# Changing a nanobody against a Phascolarctobacterium glycosyltransferase

Target, a glycosyltransferase family 2 protein from Phascolarctobacterium (possibly one domain): MNKEPLINIIVPVYNTEKYIRKCLDSIVNQTYRNLEIILVDDGSTDSSGDICDEYAHKDARIKVIHKENGGVSSARNAALDLCTPGGGTSLPLLTVMIG

Starting nanobody, numbered sequentially along the chain: QVQLVESGGGSVQAGGSLRLSCAASGNTSSLKFMGWFRQGPGKEREGVASIMIRRGSTYYTDSVKGRFTISQDNAKNTIYLQMNSLKPEDTAMYFCAGEGYSEYSGNFFETADYWGRGTQVTVSS

Predicted structure:
Amino acid sequence: MNKEPLINIIVPVYNTEKYIRKCLDSIVNQTYRNLEIILVDDGSTDSSGDICDEYAHKDARIKVIHKENGGVSSARNAALDLCTPGGGTSLPLLTVMIG
Amino acid sequence: QVQLVESGGGSVQAGGSLRLSCAASGNTSSLKFMGWFRQGPGKEREGVASIMIRRGSTYYTDSVKGRFTISQDNAKNTIYLQMNSLKPEDTAMYFCAGEGYSEYSGNFFETADYWGRGTQVTVSS
């Protein structure tokens, strides 16, 4: 029973293995609990993508998209497609940049 | 695709130990996670333990933490479940499961793709 509106958090991820755990820990430990967290691994070649998958396994609010590198706009668009299967969004949306 | 074959099940007295093995064959380089599920009599199947193959990170459900250990063998494509301090409530059919890489990822215990046939573990009091 959650009175807070759902907030969608989109996190574009590209070759950020050094910082990603600190970033994700800060998001998952927020006092605001009603989150949908979409990690978009934008073609990482380091361990960033695997770290995303570890977090999704631990926290049901986290979903991960793995795609070929296309930059922040393409990562955000991929996340929006996952969030709004019927069209536009009616939910609050935040983009969080790592690093 | 990927085939999973479990072994090592059997009957033990409470307090005893068993070690389960699961050998994977086929396109095993596609595996991201492997793990164990169990289904007790009259119960729904539940996750037990999992391991991320490439990183070696392990995960356990609360009911088995400290008693069960999942591991993998570098000679390969095999995972193990060491089950210590067994209790009658651990009695179940134990299934090896796996999940491949895909564009979308979530909780392995909800999204596993590949399943073995299972091996029976019976713990008597």

All structures and effects on binding described here were computed, not measured.

## Trial 1

Changing K32N, F33H, R55H and E103W together made a much poorer predicted binder than the starting nanobody, which remained the baseline. The variant could not be placed reliably on the target. Originally, Lys32 in CDR1 formed a salt bridge with target Asp53, and Phe33 packed against target Asp53 and His57. Arg55 in CDR2 paired with target Glu54, while Glu103 in CDR3 made a backbone hydrogen bond with target His66. Losing two salt bridges to an acidic surface may have been costly.

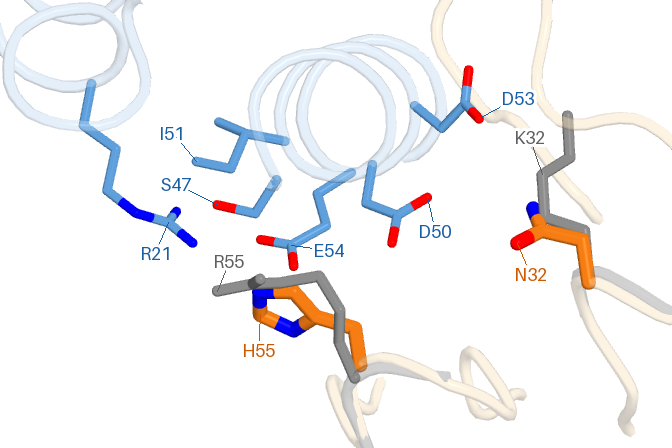
R55H and K32N, overlaid on the baseline pose near target Arg21, Asp50, Asp53 and Glu54, with old side chains gray, new ones orange and target residues blue. Throughout, dashed lines are the polar contacts of just the one model drawn; only those that persist from model to model count as bonds in the text.

## Trial 2

With M52L, G106S and F108N, predicted binding was far weaker, and no dependable pose emerged. In the baseline, Met52 lay against target Asp50 and Glu54, Gly106 grazed target Ala56 and His57, and Phe108 met that histidine through both packing and a backbone hydrogen bond. Swapping an aromatic ring for a small amide could have removed useful packing, although any of the three changes might have been responsible.

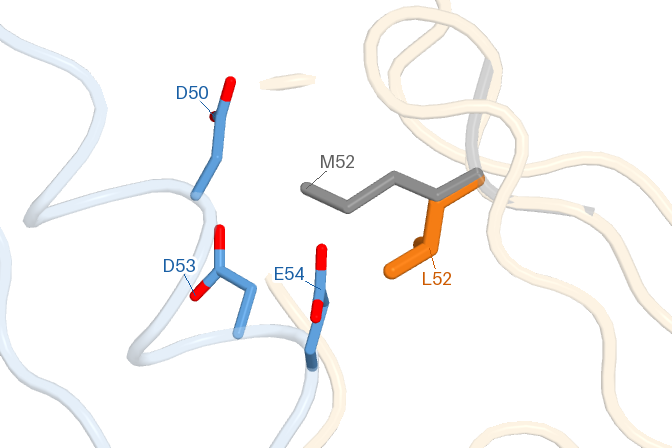
M52L, overlaid on the baseline pose beside target Asp50, Asp53 and Glu54.

## Trial 3

R55L, S57T and Y104N gave a poorer predicted binder. Leu55 packed on target Asp50 and Ile51 but gave up arginine's salt bridge to target Glu54. Thr57 touched that glutamate without serine's hydrogen bond, and Asn104 scarcely reached target Ile65, where tyrosine had packed. A new hydrogen bond from nanobody Tyr101 to target Asp50 apparently did not compensate.

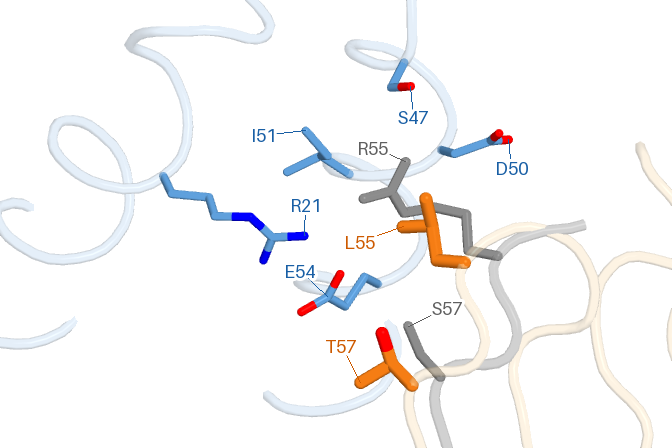
R55L and S57T near target Arg21, Asp50, Ile51 and Glu54.

## Trial 4

The combination of Y59F, Y101L and S105G greatly weakened predicted binding and left the pose uncertain. Tyr59 had rested on target His57 and Lys58, and Tyr101 had only brushed target Asp50. Ser105 had hydrogen-bonded to target Asp53 and paired backbones with target Val64, linking a helix and a strand. Glycine lacks the hydroxyl and loosens a loop, making S105G a plausible suspect.

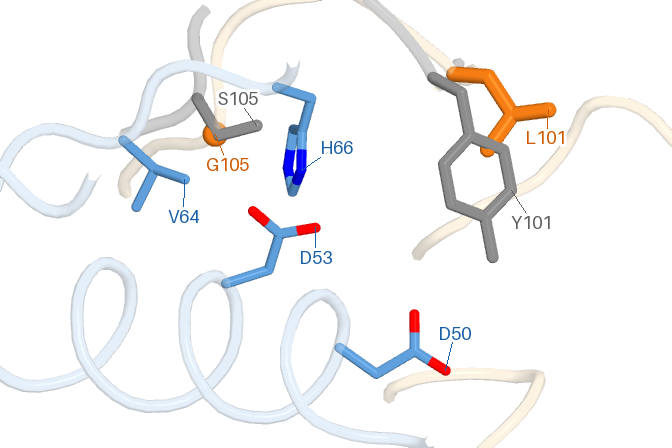
S105G and Y101L with target Asp50, Asp53, Val64 and His66.

## Trial 5

R55L, N107R and F109W produced a better predicted binder, which became the baseline. Leu55 packed against target Asp50, Ile51 and Glu54. This cost a salt bridge but also removed a positive charge from beside target Arg21, possibly relieving repulsion. Arg107 replaced asparagine's hydrogen bond to target His57 with packing on His57 and Ala60. Trp109 kept phenylalanine's contact with that histidine, and nanobody Tyr59 gained a hydrogen bond to target Glu54. Since R55L also appeared in trial 3, its companion changes evidently mattered.

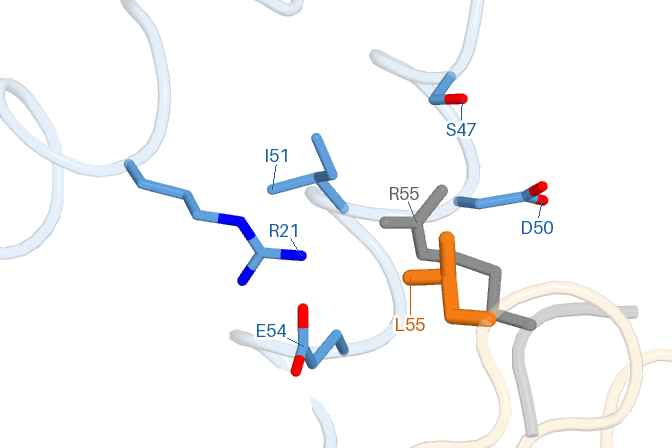
R55L near target Arg21, Asp50, Ile51 and Glu54.

## Trial 6

After Y59L and R107A, predicted binding was stronger again, and both were carried forward. Leu59 retained packing on target His57 and Lys58 without tyrosine's hydrogen bond, while Ala107 made little contact. Nanobody Ser50 now packed on target His57, and nanobody Ser57 on target Glu54. The smaller side chains may have let CDR2 settle closer to the helix.

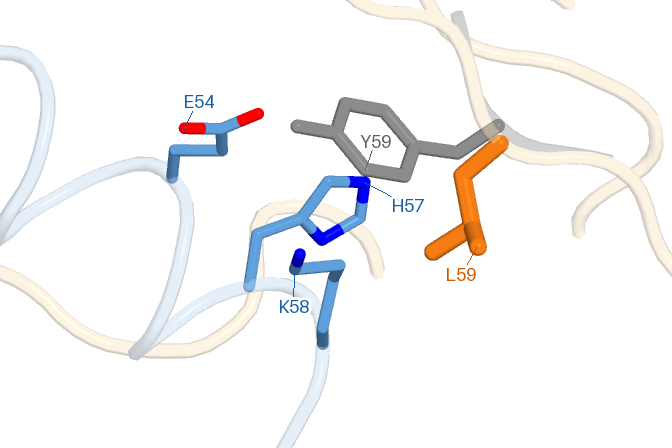
Y59L beside target Glu54, His57 and Lys58.

## Trial 7

R54P with L59A was a much poorer predicted binder. Pro54 lost arginine's salt bridge to target Asp50, and Ala59 hardly reached target His57. Nanobody Lys32 picked up a salt bridge to that aspartate, but Leu55 lost its packing on target Asp50 and Ile51, and Trp109 on target His57. Alanine was probably too short, and proline may have distorted CDR2.

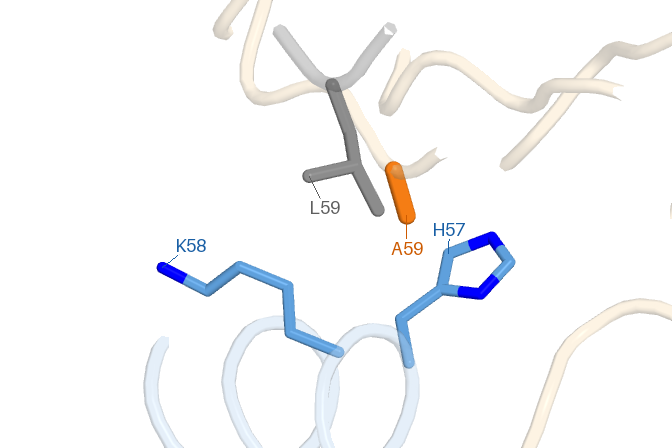
L59A beside target His57 and Lys58.

## Trial 8

Predicted binding became far weaker with S57N and Y101R. Asn57 preserved serine's hydrogen bond and packing with target Glu54, and Arg101, like tyrosine, only skimmed target Asp50. Elsewhere, nanobody Ser50 lost packing on target His57, and Leu55 on target Glu54. These small shifts did not readily explain so large a drop.

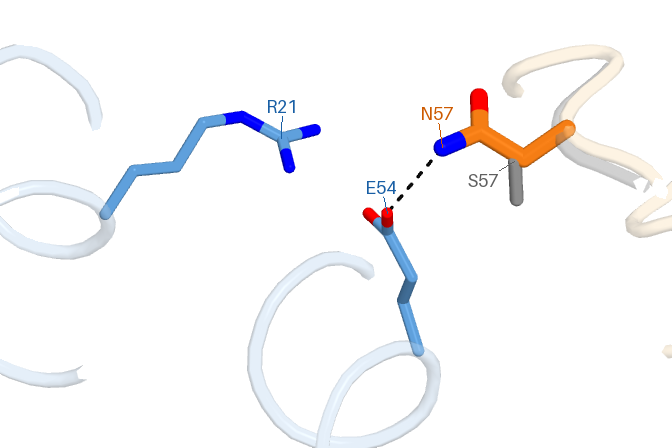
S57N with target Arg21 and Glu54.

## Trial 9

Introducing K32H and S50K weakened predicted binding. His32 still packed on target Asp53, but a hydrogen bond replaced the salt bridge. Lys50 made only marginal contact with target His57, to which serine had hydrogen-bonded. Nanobody Met52 gained packing on target Asp53, while Phe33, Leu55 and Tyr104 each lost some. A largely neutral histidine probably suited the aspartate less well, and lysine may have been too long for serine's place.

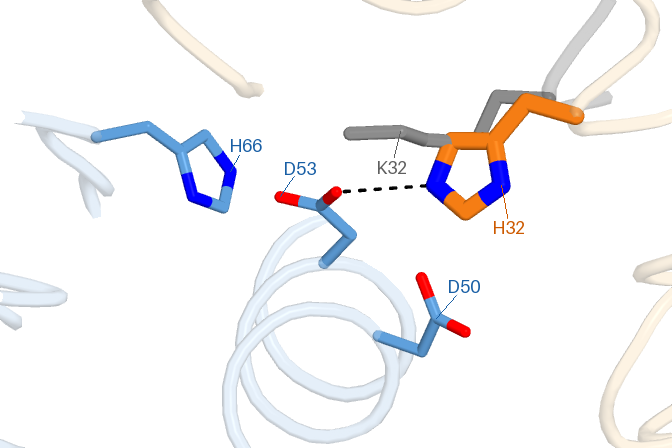
K32H near target Asp50, Asp53 and His66.

## Trial 10

The CDR3 changes A107V, F108L and W109F yielded a considerably poorer predicted binder. Val107 reached target Ala60, but Leu108 lacked the backbone hydrogen bond to target His57. Phe109 no longer held steady contact, and nanobody Ser50 lost its packing on the histidine. Phenylalanine at 109 had touched target His57 in the starting design, so its reach seemed to depend on its neighbors.

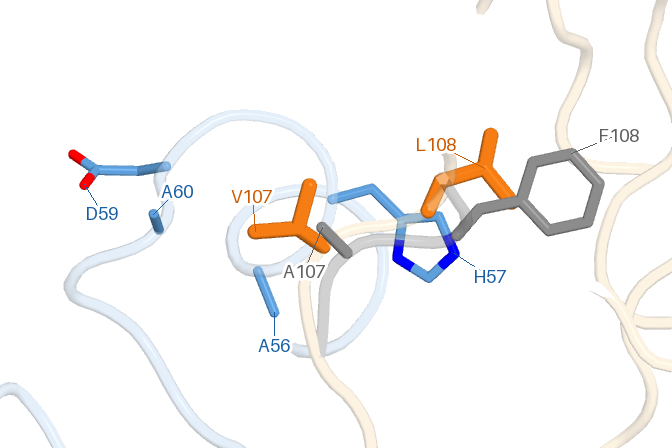
A107V and F108L near target Ala56, His57 and Ala60.

## Trial 11

S50F, R54I and Y104D left predicted binding much weaker, with no trustworthy pose. The changes removed Ser50's hydroxyl beside target His57, Arg54's charge opposite target Asp50, and Tyr104's ring against target Ile65 and Leu82. Placing an aspartate on that hydrophobic patch was likely unfavorable, though its effect could not be separated from the others.

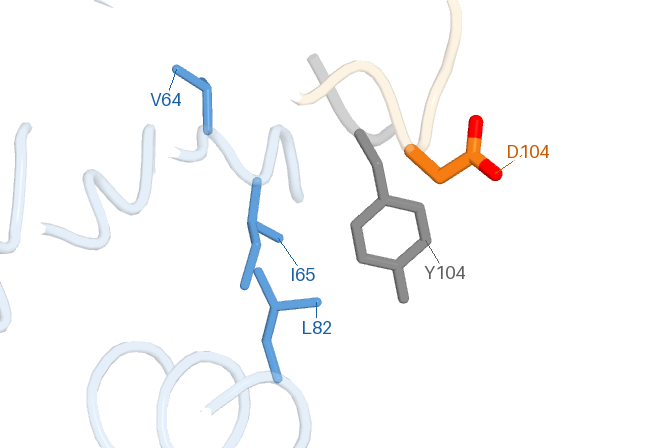
Y104D with target Val64, Ile65 and Leu82.

## Trial 12

A nanobody carrying K32Y, F33S and G106Y was a far poorer predicted binder, and its placement was unresolved. Tyrosine could not reproduce Lys32's salt bridge to target Asp53, and serine offered little of Phe33's packing surface. A large ring in place of Gly106 might also have crowded target Ala56 and His57.

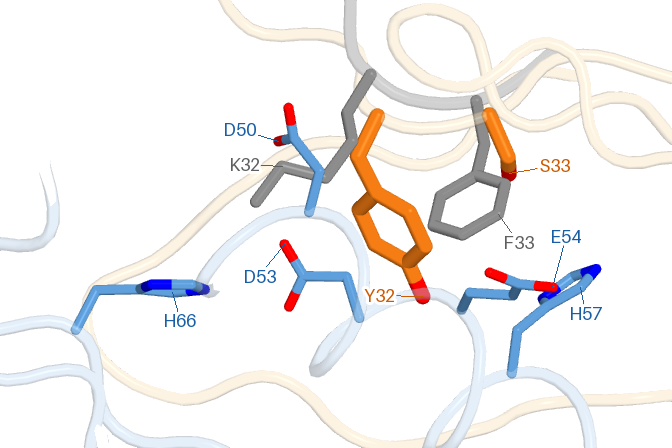
K32Y and F33S near target Asp50, Asp53, Glu54 and His57.

## Trial 13

E103A, A107R, E110D and T111S strengthened predicted binding, and all four entered the baseline. Ala103 kept the hydrogen bond to target His66, which used only backbone atoms. Arg107 restored packing on target His57 and Ala60, while positions 110 and 111 made no lasting contact before or after. Removing a negative charge and adding a positive one may have suited this acidic site. Arg107 had been dropped in trial 6, however, so the contribution of either substitution at 107 remained uncertain.

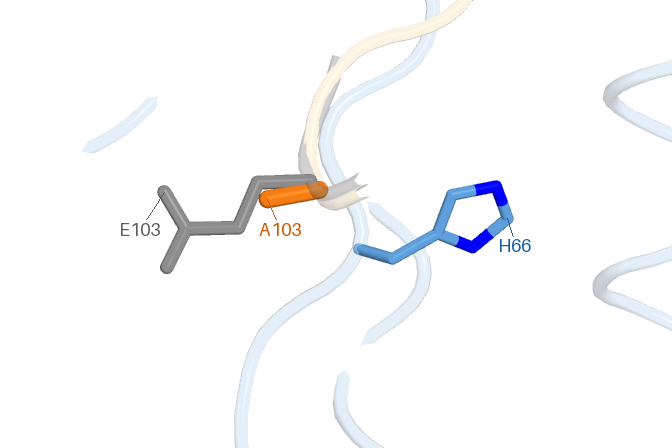
E103A beside target His66.

## Trial 14

With R54G, L55P and A103V, the nanobody became a much poorer predicted binder. Gly54 lost the salt bridge to target Asp50, and Pro55 touched that aspartate but no longer target Ile51 or Glu54. Nanobody Met52 and Ser57 lost packing and a hydrogen bond, respectively, with that glutamate. Val103 preserved the backbone bond to target His66, so the damage appeared to center on CDR2.

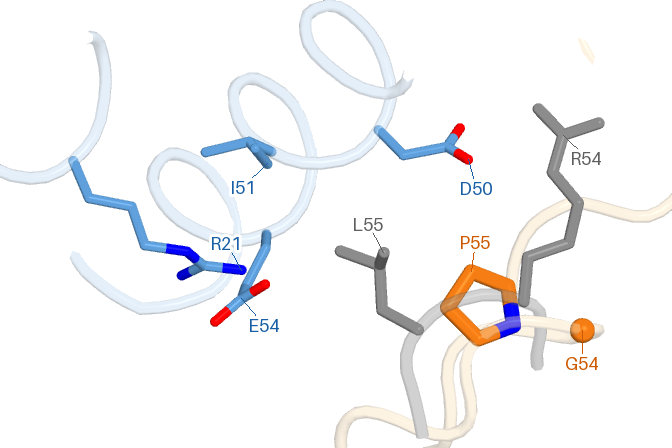
L55P and R54G near target Arg21, Asp50, Ile51 and Glu54.

## Trial 15

L59Y, A103R, R107N and D110E sharply weakened predicted binding. Tyr59 regained its hydrogen bond to target Glu54, but nanobody Ser50 and Ser57 lost the packing they had acquired in trial 6. Asn107 only grazed target Ala56 and His57. Arg103 kept the backbone bond, and Glu110 stayed out of steady contact. An extra hydrogen bond apparently could not offset the looser fit.

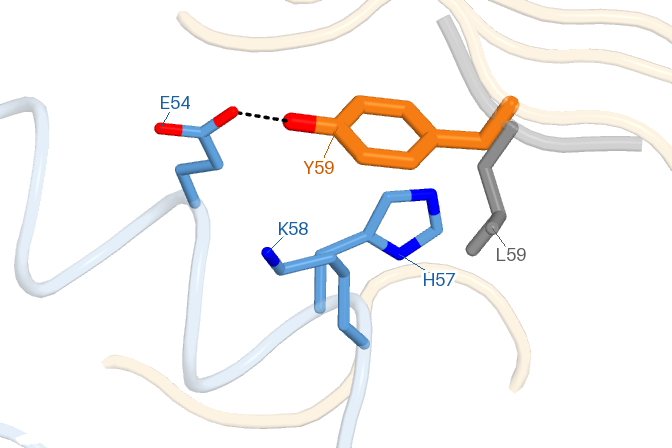
L59Y beside target Glu54, His57 and Lys58.

## Trial 16

Pairing L59T with R107K made predicted binding far weaker. Thr59 fell short of leucine's packing on target His57 and Lys58. Lys107 made no stable contact, and nanobody Phe108 lost its backbone hydrogen bond to the histidine. Keeping a positive charge at 107 was thus not enough to retain arginine's contacts in this variant.

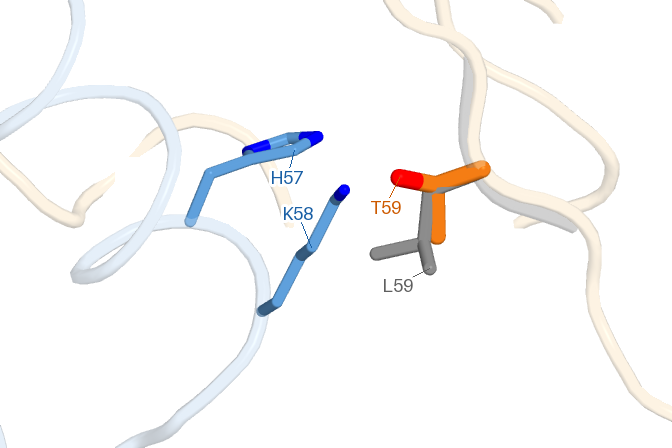
L59T beside target His57 and Lys58.

## Trial 17

M52N and Y101R resulted in a much poorer predicted binder. Asn52 largely withdrew from target Asp50 and Glu54, and nanobody Ser57 lost both its hydrogen bond and its packing with that glutamate. Arg101 formed a new salt bridge to target Asp50, without rescuing the design. Methionine's long, flexible side chain may have helped seat CDR2 on the helix.

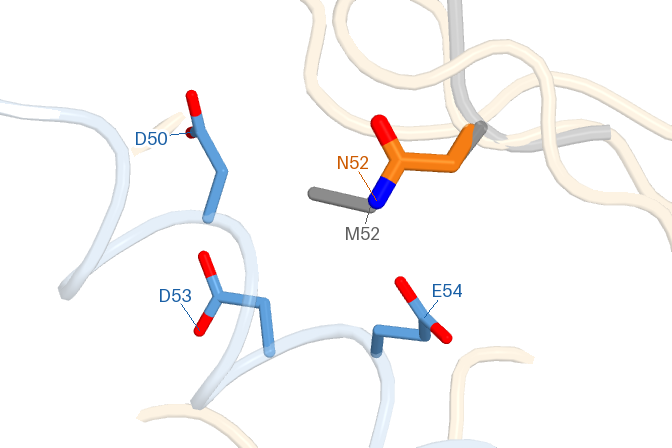
M52N near target Asp50, Asp53 and Glu54.

## Trial 18

Predicted binding was substantially weaker following R54K, S102T and W109N. Lys54 kept the salt bridge to target Asp50 and added packing, while Thr102, like serine, only brushed target His66. Asn109 lost tryptophan's contact with target His57, and nanobody Ser50, Leu59 and Ser105 each shed some packing. Removal of the large ring seemed the likeliest cause.

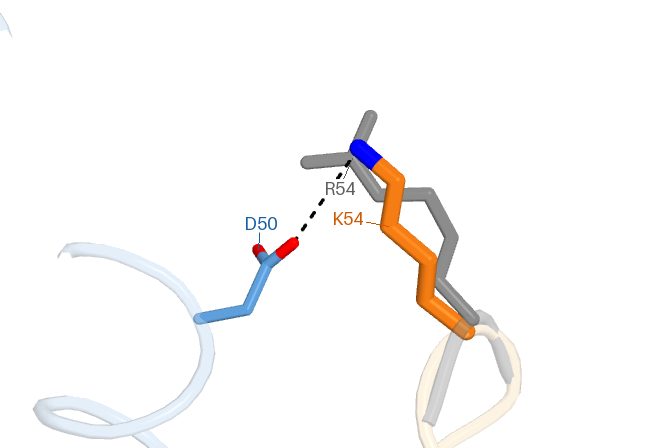
R54K beside target Asp50.

## Trial 19

K32G, L55N and L59Y gave a far poorer predicted binder with no reliable pose. Glycine removed the side chain that paired with target Asp53, asparagine put a polar group where leucine had met target Ile51, and tyrosine restored bulk beside target His57 and Lys58. Each could have contributed.

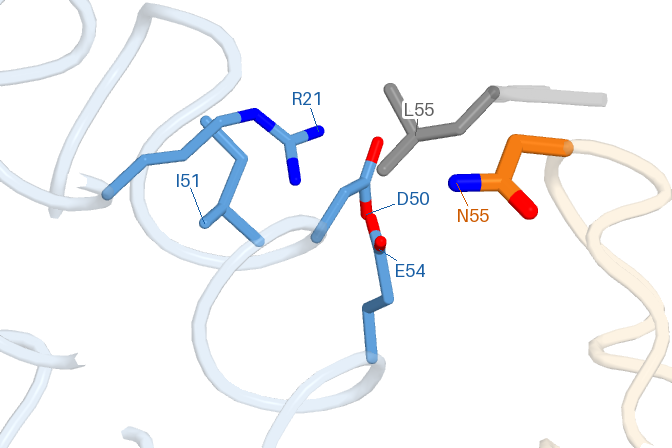
L55N near target Arg21, Asp50, Ile51 and Glu54.

## What the predictions favor

The best design came from trial 13 and carried R55L, Y59L, E103A, N107R, F109W, E110D and T111S. It was a far better predicted binder than the starting nanobody, with a confidently modelled interface.

Final nanobody: QVQLVESGGGSVQAGGSLRLSCAASGNTSSLKFMGWFRQGPGKEREGVASIMIRLGSTLYTDSVKGRFTISQDNAKNTIYLQMNSLKPEDTAMYFCAGEGYSAYSGRFWDSADYWGRGTQVTVSS

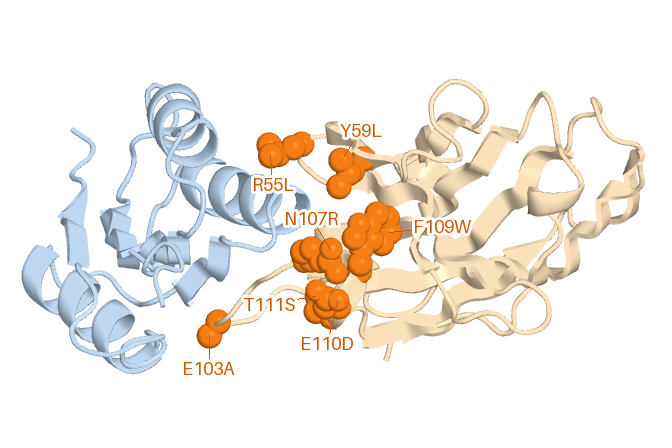
The final complex, with the target pale blue, the nanobody pale orange and side chains that differ from the start as orange spheres.

Because changes always came in groups, preferences at individual positions are inferences. On the target's acidic helix, the predictions favor positive nanobody side chains at 32 and 54, facing Asp53 and Asp50. They favor a long, flexible Met52 along target Asp50 and Glu54, and a small Ser57 hydrogen-bonding to that glutamate. At nanobody position 55, near target Ile51 and Arg21, nonpolar leucine appears suitable.

Target His57 is the hub. The favored nanobody surrounds it with aromatic Phe33, Phe108 and Trp109, a hydrogen-bonding Ser50, a medium-sized hydrophobic Leu59, and Arg107, which also reaches target Ala60. Along the neighboring target strand, nanobody residues 103 and 105 make backbone hydrogen bonds to His66 and Val64. Alanine suffices at 103, Ser105 also bonds to target Asp53, and Tyr104 covers target Ile65.

The predictions argue against proline at nanobody positions 54 and 55, bulk at 50, very short side chains at 59, and small polar replacements for the interface's aromatic rings. Above all, they disfavor gaining one salt bridge or hydrogen bond at the expense of close packing around target Glu54 and His57.